The target was an MmcQ/YjbR family DNA-binding protein from Paracoccaceae, and the sequence modelled may be a single domain of it. The binder was an antibody Fv, a heavy-chain variable domain (H:) paired with a light-chain one (L:). Residues were counted sequentially along each chain shown, not by an antibody numbering scheme.

Target sequence: MTRAEVNALCAAHPGAAVSEPFGEGHEVWKVGGKIFAIVGASTGAVSVKTEAIETAELLIEAGVATRAPYLHRSWVALPLHADPDELRHRIEASYRLIRASLPRRVQADLPPL

Starting binder sequence: VH: QVQLQESGPGLVAPSQSLSITCTVSGFSLTSNYVNWVRQPPGKGLEWLGMILDSGGTGYNSALKSRLSISKDNSKSQVFLKMNSLHTDDTARYYCARQGKGGELYWGQGTTVTVSS VL: DIVLTQSPASLSASVGETVTITCRASGNIDEVLAWYQQKQGKSPQLLVYYTDELADGVPSRFSGSGSGTQYSLKINSLQPDDFGSYYCQHYDLSFTFGGGTKLEIK

This is the structural model for those sequences.
């Protein structure tokens, strides 16, 4: 997928908001103030949270992803040229994990799933 | 071995600008983030800002209007500039490499005194 | 923004004792937490990252633990060289430090 397509995919999730805290080429996607995806133009990858460290290790060992630097070990980086179904699945999974982790008050203020 | 060494002016007058150079070795600025942190005498640690491997920058919002971070990858140097100094800017200034877990590996720091 | 609250602010202990320093986050920090030791006049030195991973060369009498919003650093069998200040730190696109804990000899 192109970077624009991946950003559009992130944007389609309810309550998703984007910022560029380091300037151009680093789109940071948040729901309820917490990061669920980071799209890097220079890296050509999207970083997403997985269900567990074990899930991340399996994806890395399989060559599907690499470790996402500076994030918890449950995060992985998928190249933008990866299987589009895998990209869509991993972004949606990350979004749902992060949304579910928010305080109930914050979740109540978000658009419904 | 990873090393960071800060070099600064020592003594600076109020209202002037501070420039500190961080010279690094044992790692590449094209694949690592570098952070600036200061510590006033007898006080805690205050993050100032960072420069990414890409050259993107982030700053402490309270200080952002006075700060500029840049680098020269070929010289292995990172630069901190701070304008409009006050006596409250007296501190030990550190540069630090950011590890992949978000941790910091610190230089020895350089003391800057802002005084008439 | 995440705030880190360290406790106690200061602690007196004897050589050979075991001490625990705590760091509480204002929200879930997902185990992205580091601990530093700073001796007077020196730069901070990394002890622990990712909550429980010891940095190279750090003695095994140091250990970190925690999850969610509650984290701690434990120092078994205190040595004379362990006295100084301890800071916790979190990274989330910016850096947050705890206020520090001063560990003094009793």
């Amino acid at each position: 997928m192109t970077r624009a397509e991946v950003n559009a995919l992130c944007a389609a999730h309810p309550g998703a908001a984007v910022s560029e805290p380091f300037g151009e080429g680093h789109e940071v996607w948040k729901v309820g103030g917490k990061i669920f995806a980071i799209v890097g133009a220079s890296t050509g990858a999207v970083s997403v949270k997985t269900e567990a460290i074990e899930t991340a290790e399996l994806l890395i060992e399989a060559g599907v992803a690499t470790r996402a630097p500076y994030l918890h070990r449950s995060w992985v980086a998928l190249p933008l040229h990866a299987d589009p179904d895998e990209l869509r699945h991993r972004i949606e999974a990350s979004y749902r994990l992060i949304r579910a982790s928010l305080p109930r008050r914050v979740q109540a203020d978000l658009p419904p799933l | 071995q990873v090393q960071l060494q800060e070099s600064g002016p020592g003594l600076v007058a109020p209202s002037q600008s501070l420039s500190i150079t961080c010279t690094v070795s044992g790692f590449s600025l094209t694949s690592n983030y570098v952070n600036w942190v200061r510590q006033p005498p007898g006080k805690g640690l205050e993050w100032l800002g960072m420069i990414l491997d890409s050259g993107g920058t982030g700053y402490n919002s309270a200080l952002k209007s006075r700060l500029s971070i840049s680098k020269d990858n070929s010289k292995s140097q990172v630069f901190l500039k701070m304008n409009s100094l006050h006596t409250d800017d007296t501190a030990r200034y550190y540069c630090a490499r950011q590890g992949k877990g978000g941790e910091l590996y610190w230089g020895q720091g350089t003391t800057v005194t802002v005084s008439s | 923004d995440i705030v880190l609250t360290q406790s106690p602010a200061s602690l007196s202990a004897s050589v050979g004792e075991t001490v625990t320093i705590t760091c509480r986050a204002s929200g879930n920090i997902d185990e992205v937490l580091a601990w530093y030791q700073q001796k007077q006049g020196k730069s901070p030195q990394l002890l622990v990252y990712y909550t429980d991973e010891l940095a190279d060369g750090v003695p095994s009498r140091f250990s970190g633990s925690g999850s969610g919003t509650q984290y701690s650093l434990k120092i078994n069998s205190l040595q004379p060289d362990d006295f100084g200040s301890y800071y916790c730190q979190h990274y989330d696109l910016s850096f947050t430090f705890g206020g520090g804990t001063k560990l003094e000899i009793k």

The site on the target combined a greasy patch with a basic one. Phe22, Val28, Ile35 and Ile38 supplied the hydrophobic surface, Lys34, Lys49, Arg67 and Arg73 supplied positive charge, and a loop running from Arg67 through Tyr70 and Leu71 to Arg73 lay between the two antibody chains. In the starting model, H:Tyr33 and H:Gln98 lay against target Tyr70, and the backbone of H:Lys100 hydrogen-bonded to the backbone of that same residue. H:Met50 and H:Leu52 covered Phe22. On the light chain, L:Asp30 formed a salt bridge with Lys49 and L:Glu53 another with Arg73, L:Tyr50 gripped the Arg67 to Arg73 loop, and L:Leu93 filled the pocket formed by Phe22, Val28 and Ile35.

These structures and binding effects are model predictions, not measurements, and experiments might show something different.

Each trial was compared with the reference, meaning the best design up to that point, which at first was the starting binder.

Trial 1 made the swap L:L93P, in CDR-L3. Summed up in a word, it was predicted to be worse, and by a large margin, so the reference stood. L:Leu93 had filled the pocket of Phe22, Val28 and Ile35, whereas the model could not place the proline reliably. Proline is smaller and more rigid than leucine, which probably cost hydrophobic filling.

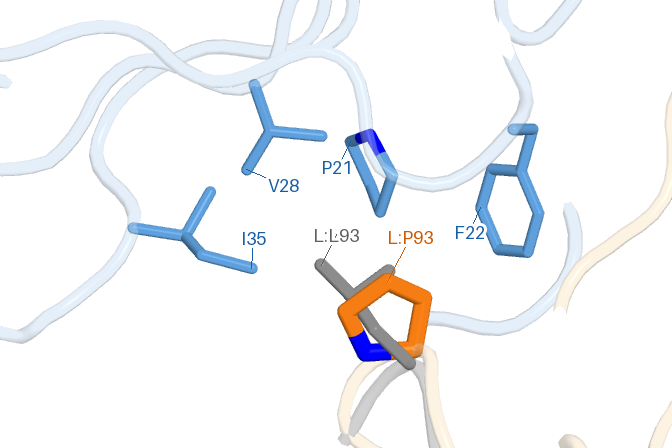
Close-up of L:L93P, with the old side chain in gray, the new one in orange and target residues Pro21, Phe22, Val28 and Ile35 in blue. Throughout, dashed lines are the polar contacts of just the one model drawn; the discussion ignores those that don't recur across predictions.

Trial 2 made the swap L:D30A, in CDR-L1. The variant's affinity for the target was estimated to be far lower than that of the reference, which was kept. L:Asp30 had paired its negative charge with target Lys49. Alanine carries no charge, so the loss of that salt bridge is the likely reason, although the variant's own pose was uncertain.

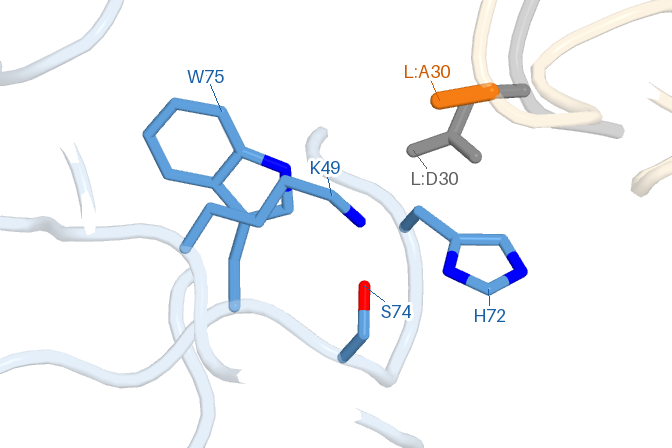
Close-up of L:D30A, with target residues Lys49, His72, Ser74 and Trp75.

Trial 3 combined two heavy-chain swaps, H:Y33I in CDR-H1 and H:G56I in CDR-H2. The predicted binding verdict was strongly unfavorable, and the reference was unchanged. H:Tyr33 had stacked against target Tyr70, while H:Gly56 had only grazed Phe22. Neither isoleucine could be positioned with confidence. Losing an aromatic ring beside Tyr70 may have hurt, but the pair was tested together and the blame cannot be divided.

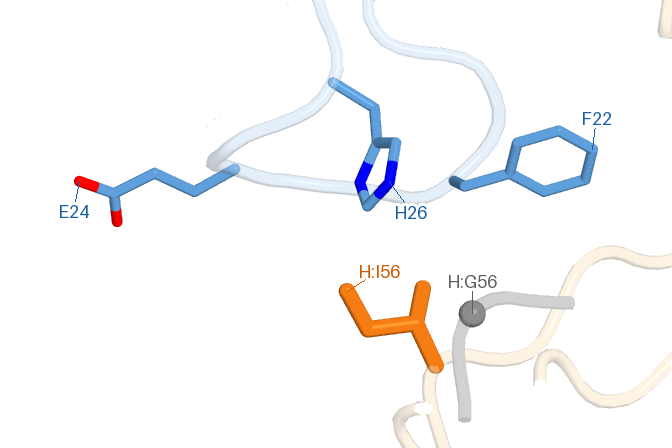
Close-up of H:G56I, with target residues Phe22, Glu24 and His26.

Trial 4 paired H:G99W, in CDR-H3, with L:E31L, in CDR-L1. In a word, the combination was predicted to be worse, again by a wide margin, and it was not carried forward. Both original residues sat at the edge of the interface, H:Gly99 near target Tyr70 and L:Glu31 near His72. The model gave no dependable position for either replacement. A bulky tryptophan in place of glycine may have disturbed the loop, but this trial could not separate that from the loss of the glutamate's charge.

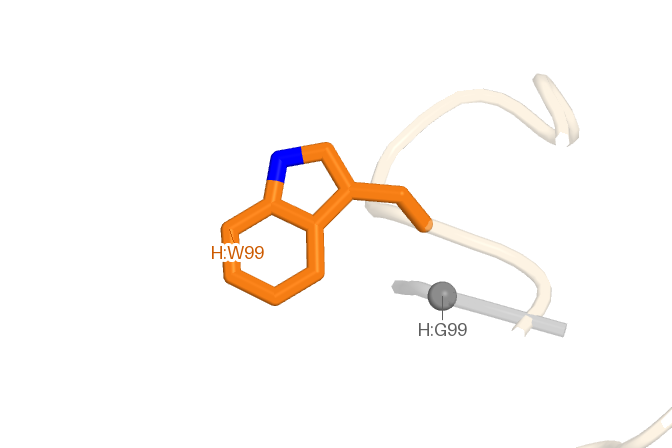
Close-up of H:G99W, where no target residue is near enough to be drawn.

Trial 5 joined H:G58R, in CDR-H2, to H:K100Y, in CDR-H3. The double variant's affinity was estimated to be far lower than the reference's, so the reference remained. H:Gly58 had lightly touched Pro21 and Phe22, and H:Lys100 had held Tyr70 through a backbone-to-backbone hydrogen bond. Neither new side chain had a trustworthy pose. A large, charged arginine suits a greasy neighborhood poorly, which may be part of the answer, though the tyrosine was never tested alone.

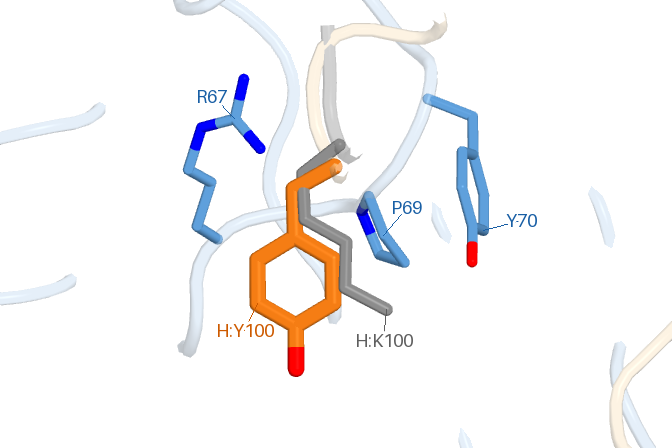
Close-up of H:K100Y laid onto the earlier design's pose, with target residues Arg67, Pro69 and Tyr70.

Trial 6 made the swap L:E31R, in CDR-L1. The predicted verdict on binding was unfavorable, and heavily so, leaving the reference in place. L:Glu31 had made only slight contact with target His72, and the arginine could not be placed with any certainty. Reversing the charge near a surface that includes Lys49 and Arg73 probably introduced repulsion.

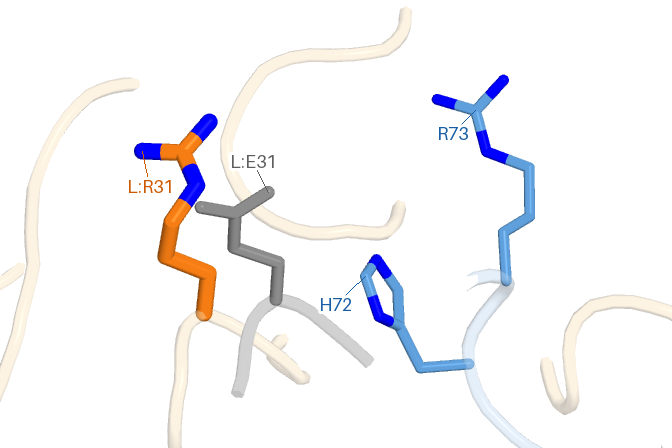
Close-up of L:E31R, with target residues His72 and Arg73.

Trial 7 made the swap H:G58T, in CDR-H2. In a word, it was expected to be worse, though not drastically, and it was set aside. The glycine had merely brushed Pro21 and Phe22, while the threonine rested firmly against Phe22. The contacts therefore do not explain the loss; an added contact was evidently not enough.

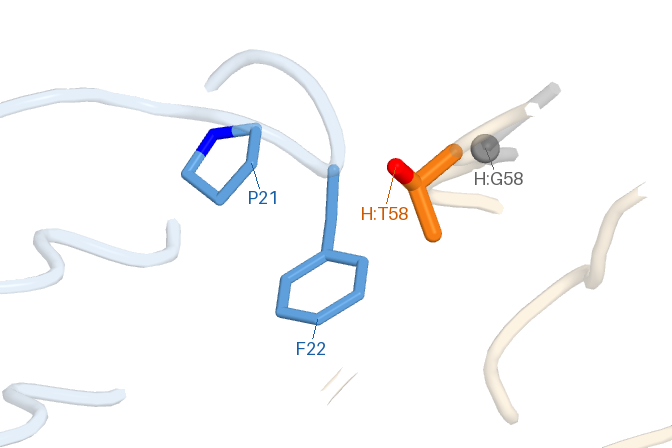
Close-up of H:G58T, with target residues Pro21 and Phe22.

Trial 8 combined H:N32A, in CDR-H1, with L:V32Y, in CDR-L1. Affinity was estimated to be far below that of the reference, which was retained. H:Ala32 touched Tyr70 as faintly as the asparagine had. L:Tyr32 gained contact with Leu71 and a hydrogen bond to Trp75, adding to the His72 contact the valine already had. Elsewhere, L:Asp30 exchanged its salt bridge with Lys49 for one with Lys34, and L:Tyr50 lost its hydrogen bonds to Arg67 and to the backbone of Leu71. The larger tyrosine may have displaced these neighbors, but the two swaps were not separated.

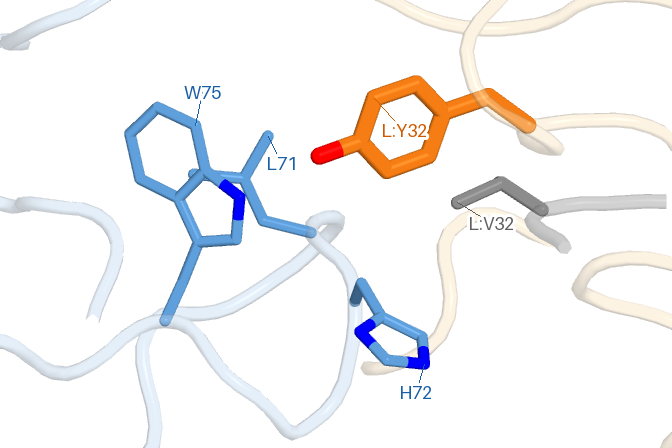
Close-up of L:V32Y, with target residues Leu71, His72 and Trp75.

Trial 9 made the swap H:G102S, in CDR-H3. The predicted binding verdict was favorable, and this variant became the new reference. H:Gly102 had scarcely met target Tyr70, whereas the serine side chain hydrogen-bonded to that residue's backbone. A small polar group that adds such a bond without much bulk is a plausible cause of the gain.

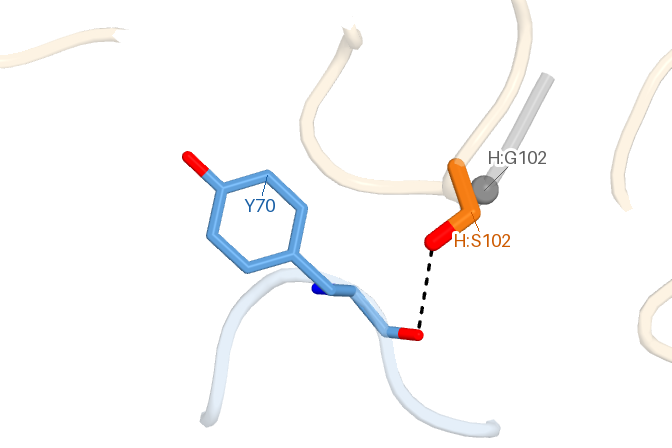
Close-up of H:G102S, with target residue Tyr70.

Trial 10 added H:K100W, in CDR-H3, and L:L93I, in CDR-L3, to the new reference. In a word, the pair was predicted to be neutral, so the reference did not change. H:Trp100 kept the backbone hydrogen bond to Tyr70 and spread over Arg67, Pro69 and Tyr70. L:Ile93 still filled the pocket and also reached Pro21. Against this, L:Tyr50 lost its packing on Arg67 and Leu71, and L:Tyr91 its packing on Tyr70. Gains and losses may have offset each other.

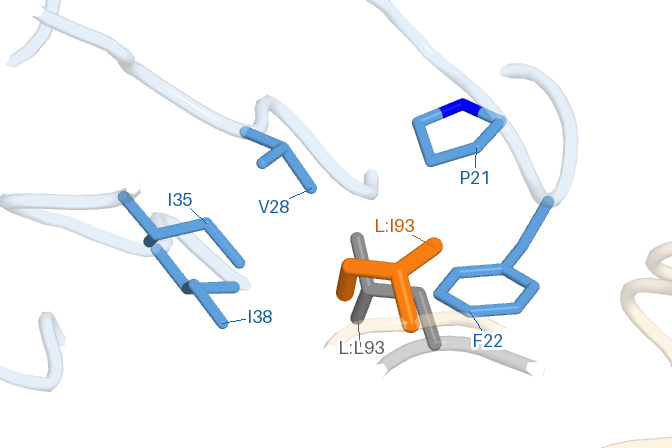
Close-up of L:L93I, with target residues Pro21, Phe22, Val28, Ile35 and Ile38.

Trial 11 combined H:G56N, in CDR-H2, with H:S102F, in CDR-H3. The estimated affinity was lower than that of the reference, which stayed. H:Asn56 hydrogen-bonded to the backbone of Phe22 and packed on Phe22 and His26, but H:Phe102 lost the serine's hydrogen bond to Tyr70 and kept only a faint touch. L:Leu93 gained contact with Ile38, while L:Tyr50 no longer packed on Arg67 or Leu71. Phenylalanine cannot replace the serine's hydrogen bond, a probable factor, though the swaps came together.

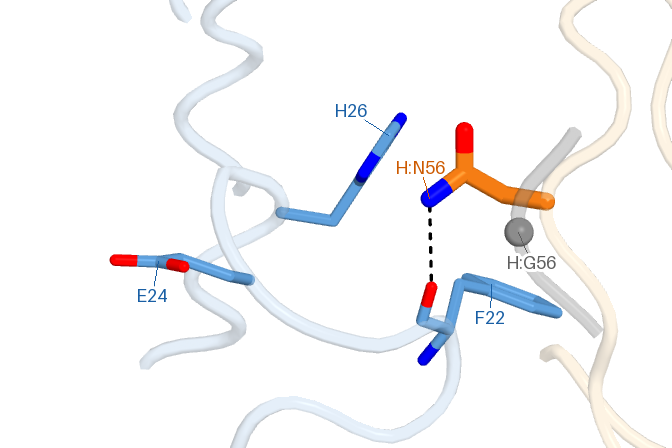
Close-up of H:G56N, with target residues Phe22, Glu24 and His26.

Trial 12 made the swap L:L93V, in CDR-L3. The predicted verdict was unfavorable, and the reference held. Valine still met Phe22 and Val28 and gained Pro21, but it lost Ile35, which the leucine had covered. Its shorter side chain probably filled the pocket less completely.

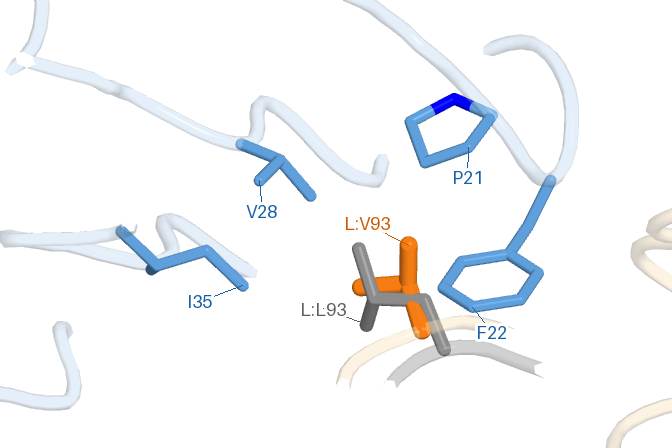
Close-up of L:L93V, with target residues Pro21, Phe22, Val28 and Ile35.

Trial 13 combined H:Y33H, in CDR-H1, with L:N28L, in CDR-L1. Summed up in a word, the pair was predicted to be better, and it became the reference. H:His33 still packed on Tyr70, and L:Leu28 made only light contact with Lys34 and Ser101, where the asparagine had touched Lys34 alone. Nearby, L:Asp30 gained a hydrogen bond to Trp75 and L:Val32 gained packing on Leu71, while L:Tyr50 lost packing on Arg67 and L:Tyr91 on Tyr70. Histidine retained an aromatic ring against Tyr70, which may be why it was tolerated, but the improvement belongs to the pair.

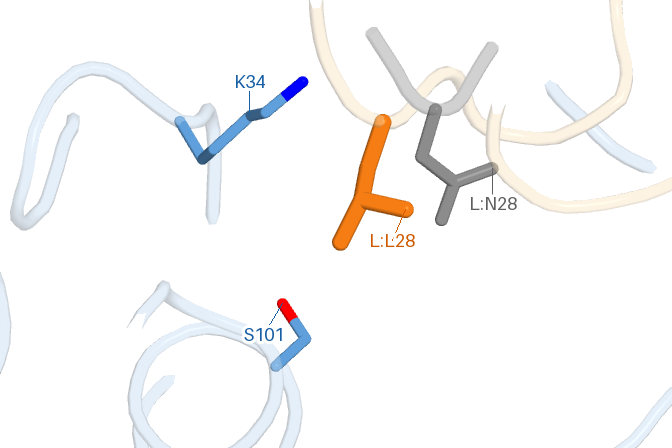
Close-up of L:N28L, with target residues Lys34 and Ser101.

Trial 14 made the swap L:D30G, in CDR-L1. The variant's affinity was estimated to be lower than the reference's, and the swap was dropped. L:Asp30 had by then combined its salt bridge to Lys49 with packing on His72 and a hydrogen bond to Trp75. Glycine only skimmed His72, and L:Val32 lost its packing on Leu71. With no side chain to carry charge, glycine could not answer the lysine, the likeliest reason for the decline.

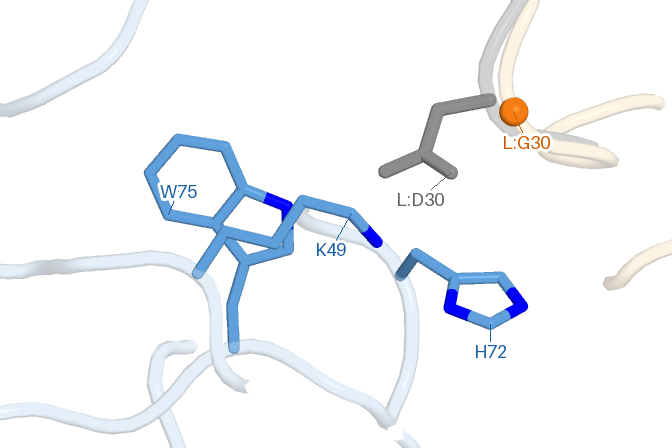
Close-up of L:D30G, with target residues Lys49, His72 and Trp75.

Trial 15 paired H:G101M, in CDR-H3, with L:Y91F, in CDR-L3. The verdict on predicted binding was unfavorable, and the reference was kept. H:Gly101 had no steady contact, and the methionine only grazed Arg73. L:Tyr91 had lightly touched Phe22 and Tyr70, while L:Phe91 touched Tyr70 alone. L:Tyr50 gained packing on His72 and a hydrogen bond to the backbone of Arg73, but L:Asp30 lost its bond to Trp75 and L:Val32 its packing on Leu71. Those losses may have outweighed the gains; which swap caused them is unknown.

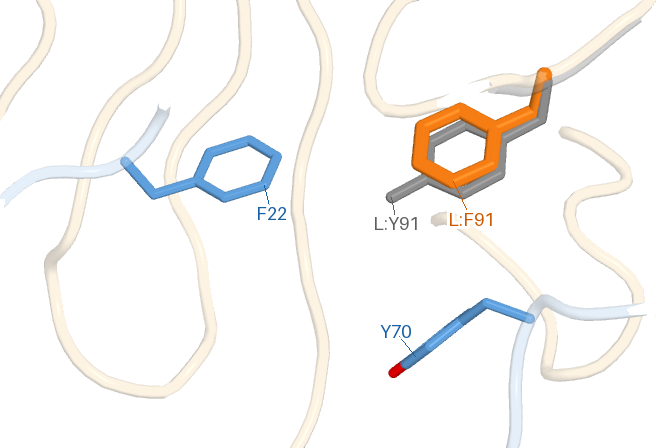
Close-up of L:Y91F, with target residues Phe22 and Tyr70.

Trial 16 made the swap H:S31P, in CDR-H1. In a word, it was predicted to be neutral, and the reference was not replaced. Both serine and proline touched Tyr70 only weakly, and although L:Tyr91 regained packing on Tyr70, little else changed. A position so marginal probably has little influence on binding.

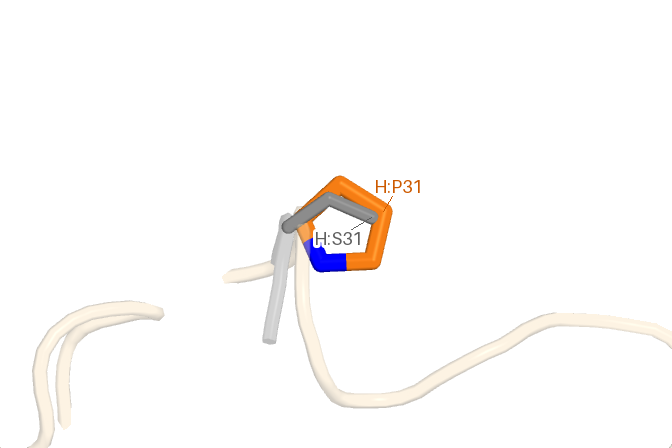
Close-up of H:S31P, where no target residue is near enough to be drawn.

The overall best was therefore the variant from trial 13, which carried H:G102S, H:Y33H and L:N28L and was predicted to bind far better than the starting design.

Final binder sequence: VH: QVQLQESGPGLVAPSQSLSITCTVSGFSLTSNHVNWVRQPPGKGLEWLGMILDSGGTGYNSALKSRLSISKDNSKSQVFLKMNSLHTDDTARYYCARQGKGSELYWGQGTTVTVSS VL: DIVLTQSPASLSASVGETVTITCRASGLIDEVLAWYQQKQGKSPQLLVYYTDELADGVPSRFSGSGSGTQYSLKINSLQPDDFGSYYCQHYDLSFTFGGGTKLEIK

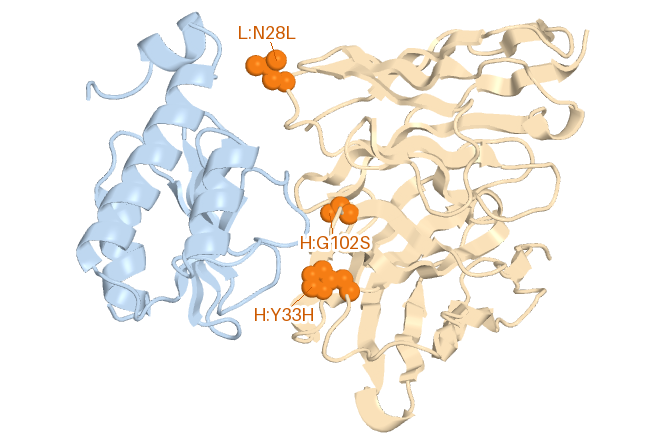
The whole final complex, with the target in pale blue, the binder in pale orange and the side chains that differ from the start as orange spheres.

Taken together, the predictions favor a binder that meets this target's basic and greasy surfaces with matching chemistry. L:30 should stay acidic opposite Lys49, since both alanine and glycine were predicted to weaken binding. L:93 calls for a branched hydrophobic side chain of leucine's size: valine and proline both fell short, while isoleucine held level alongside another swap. Around Tyr70, a small polar serine at H:102 is favored, and an aromatic residue at H:33 appears suitable, though H:33 was only ever changed together with another position. L:31 seems best left as glutamate, as arginine was strongly disfavored there. H:58 is best kept as glycine, because even threonine, which gained contact with Phe22, was predicted to lose ground. Bulk at H:99 and H:56 is doubtful, but those swaps were never tested alone. The broader caution is that extra contacts did not reliably bring better predicted binding, particularly when L:Asp30 or L:Tyr50 lost its own.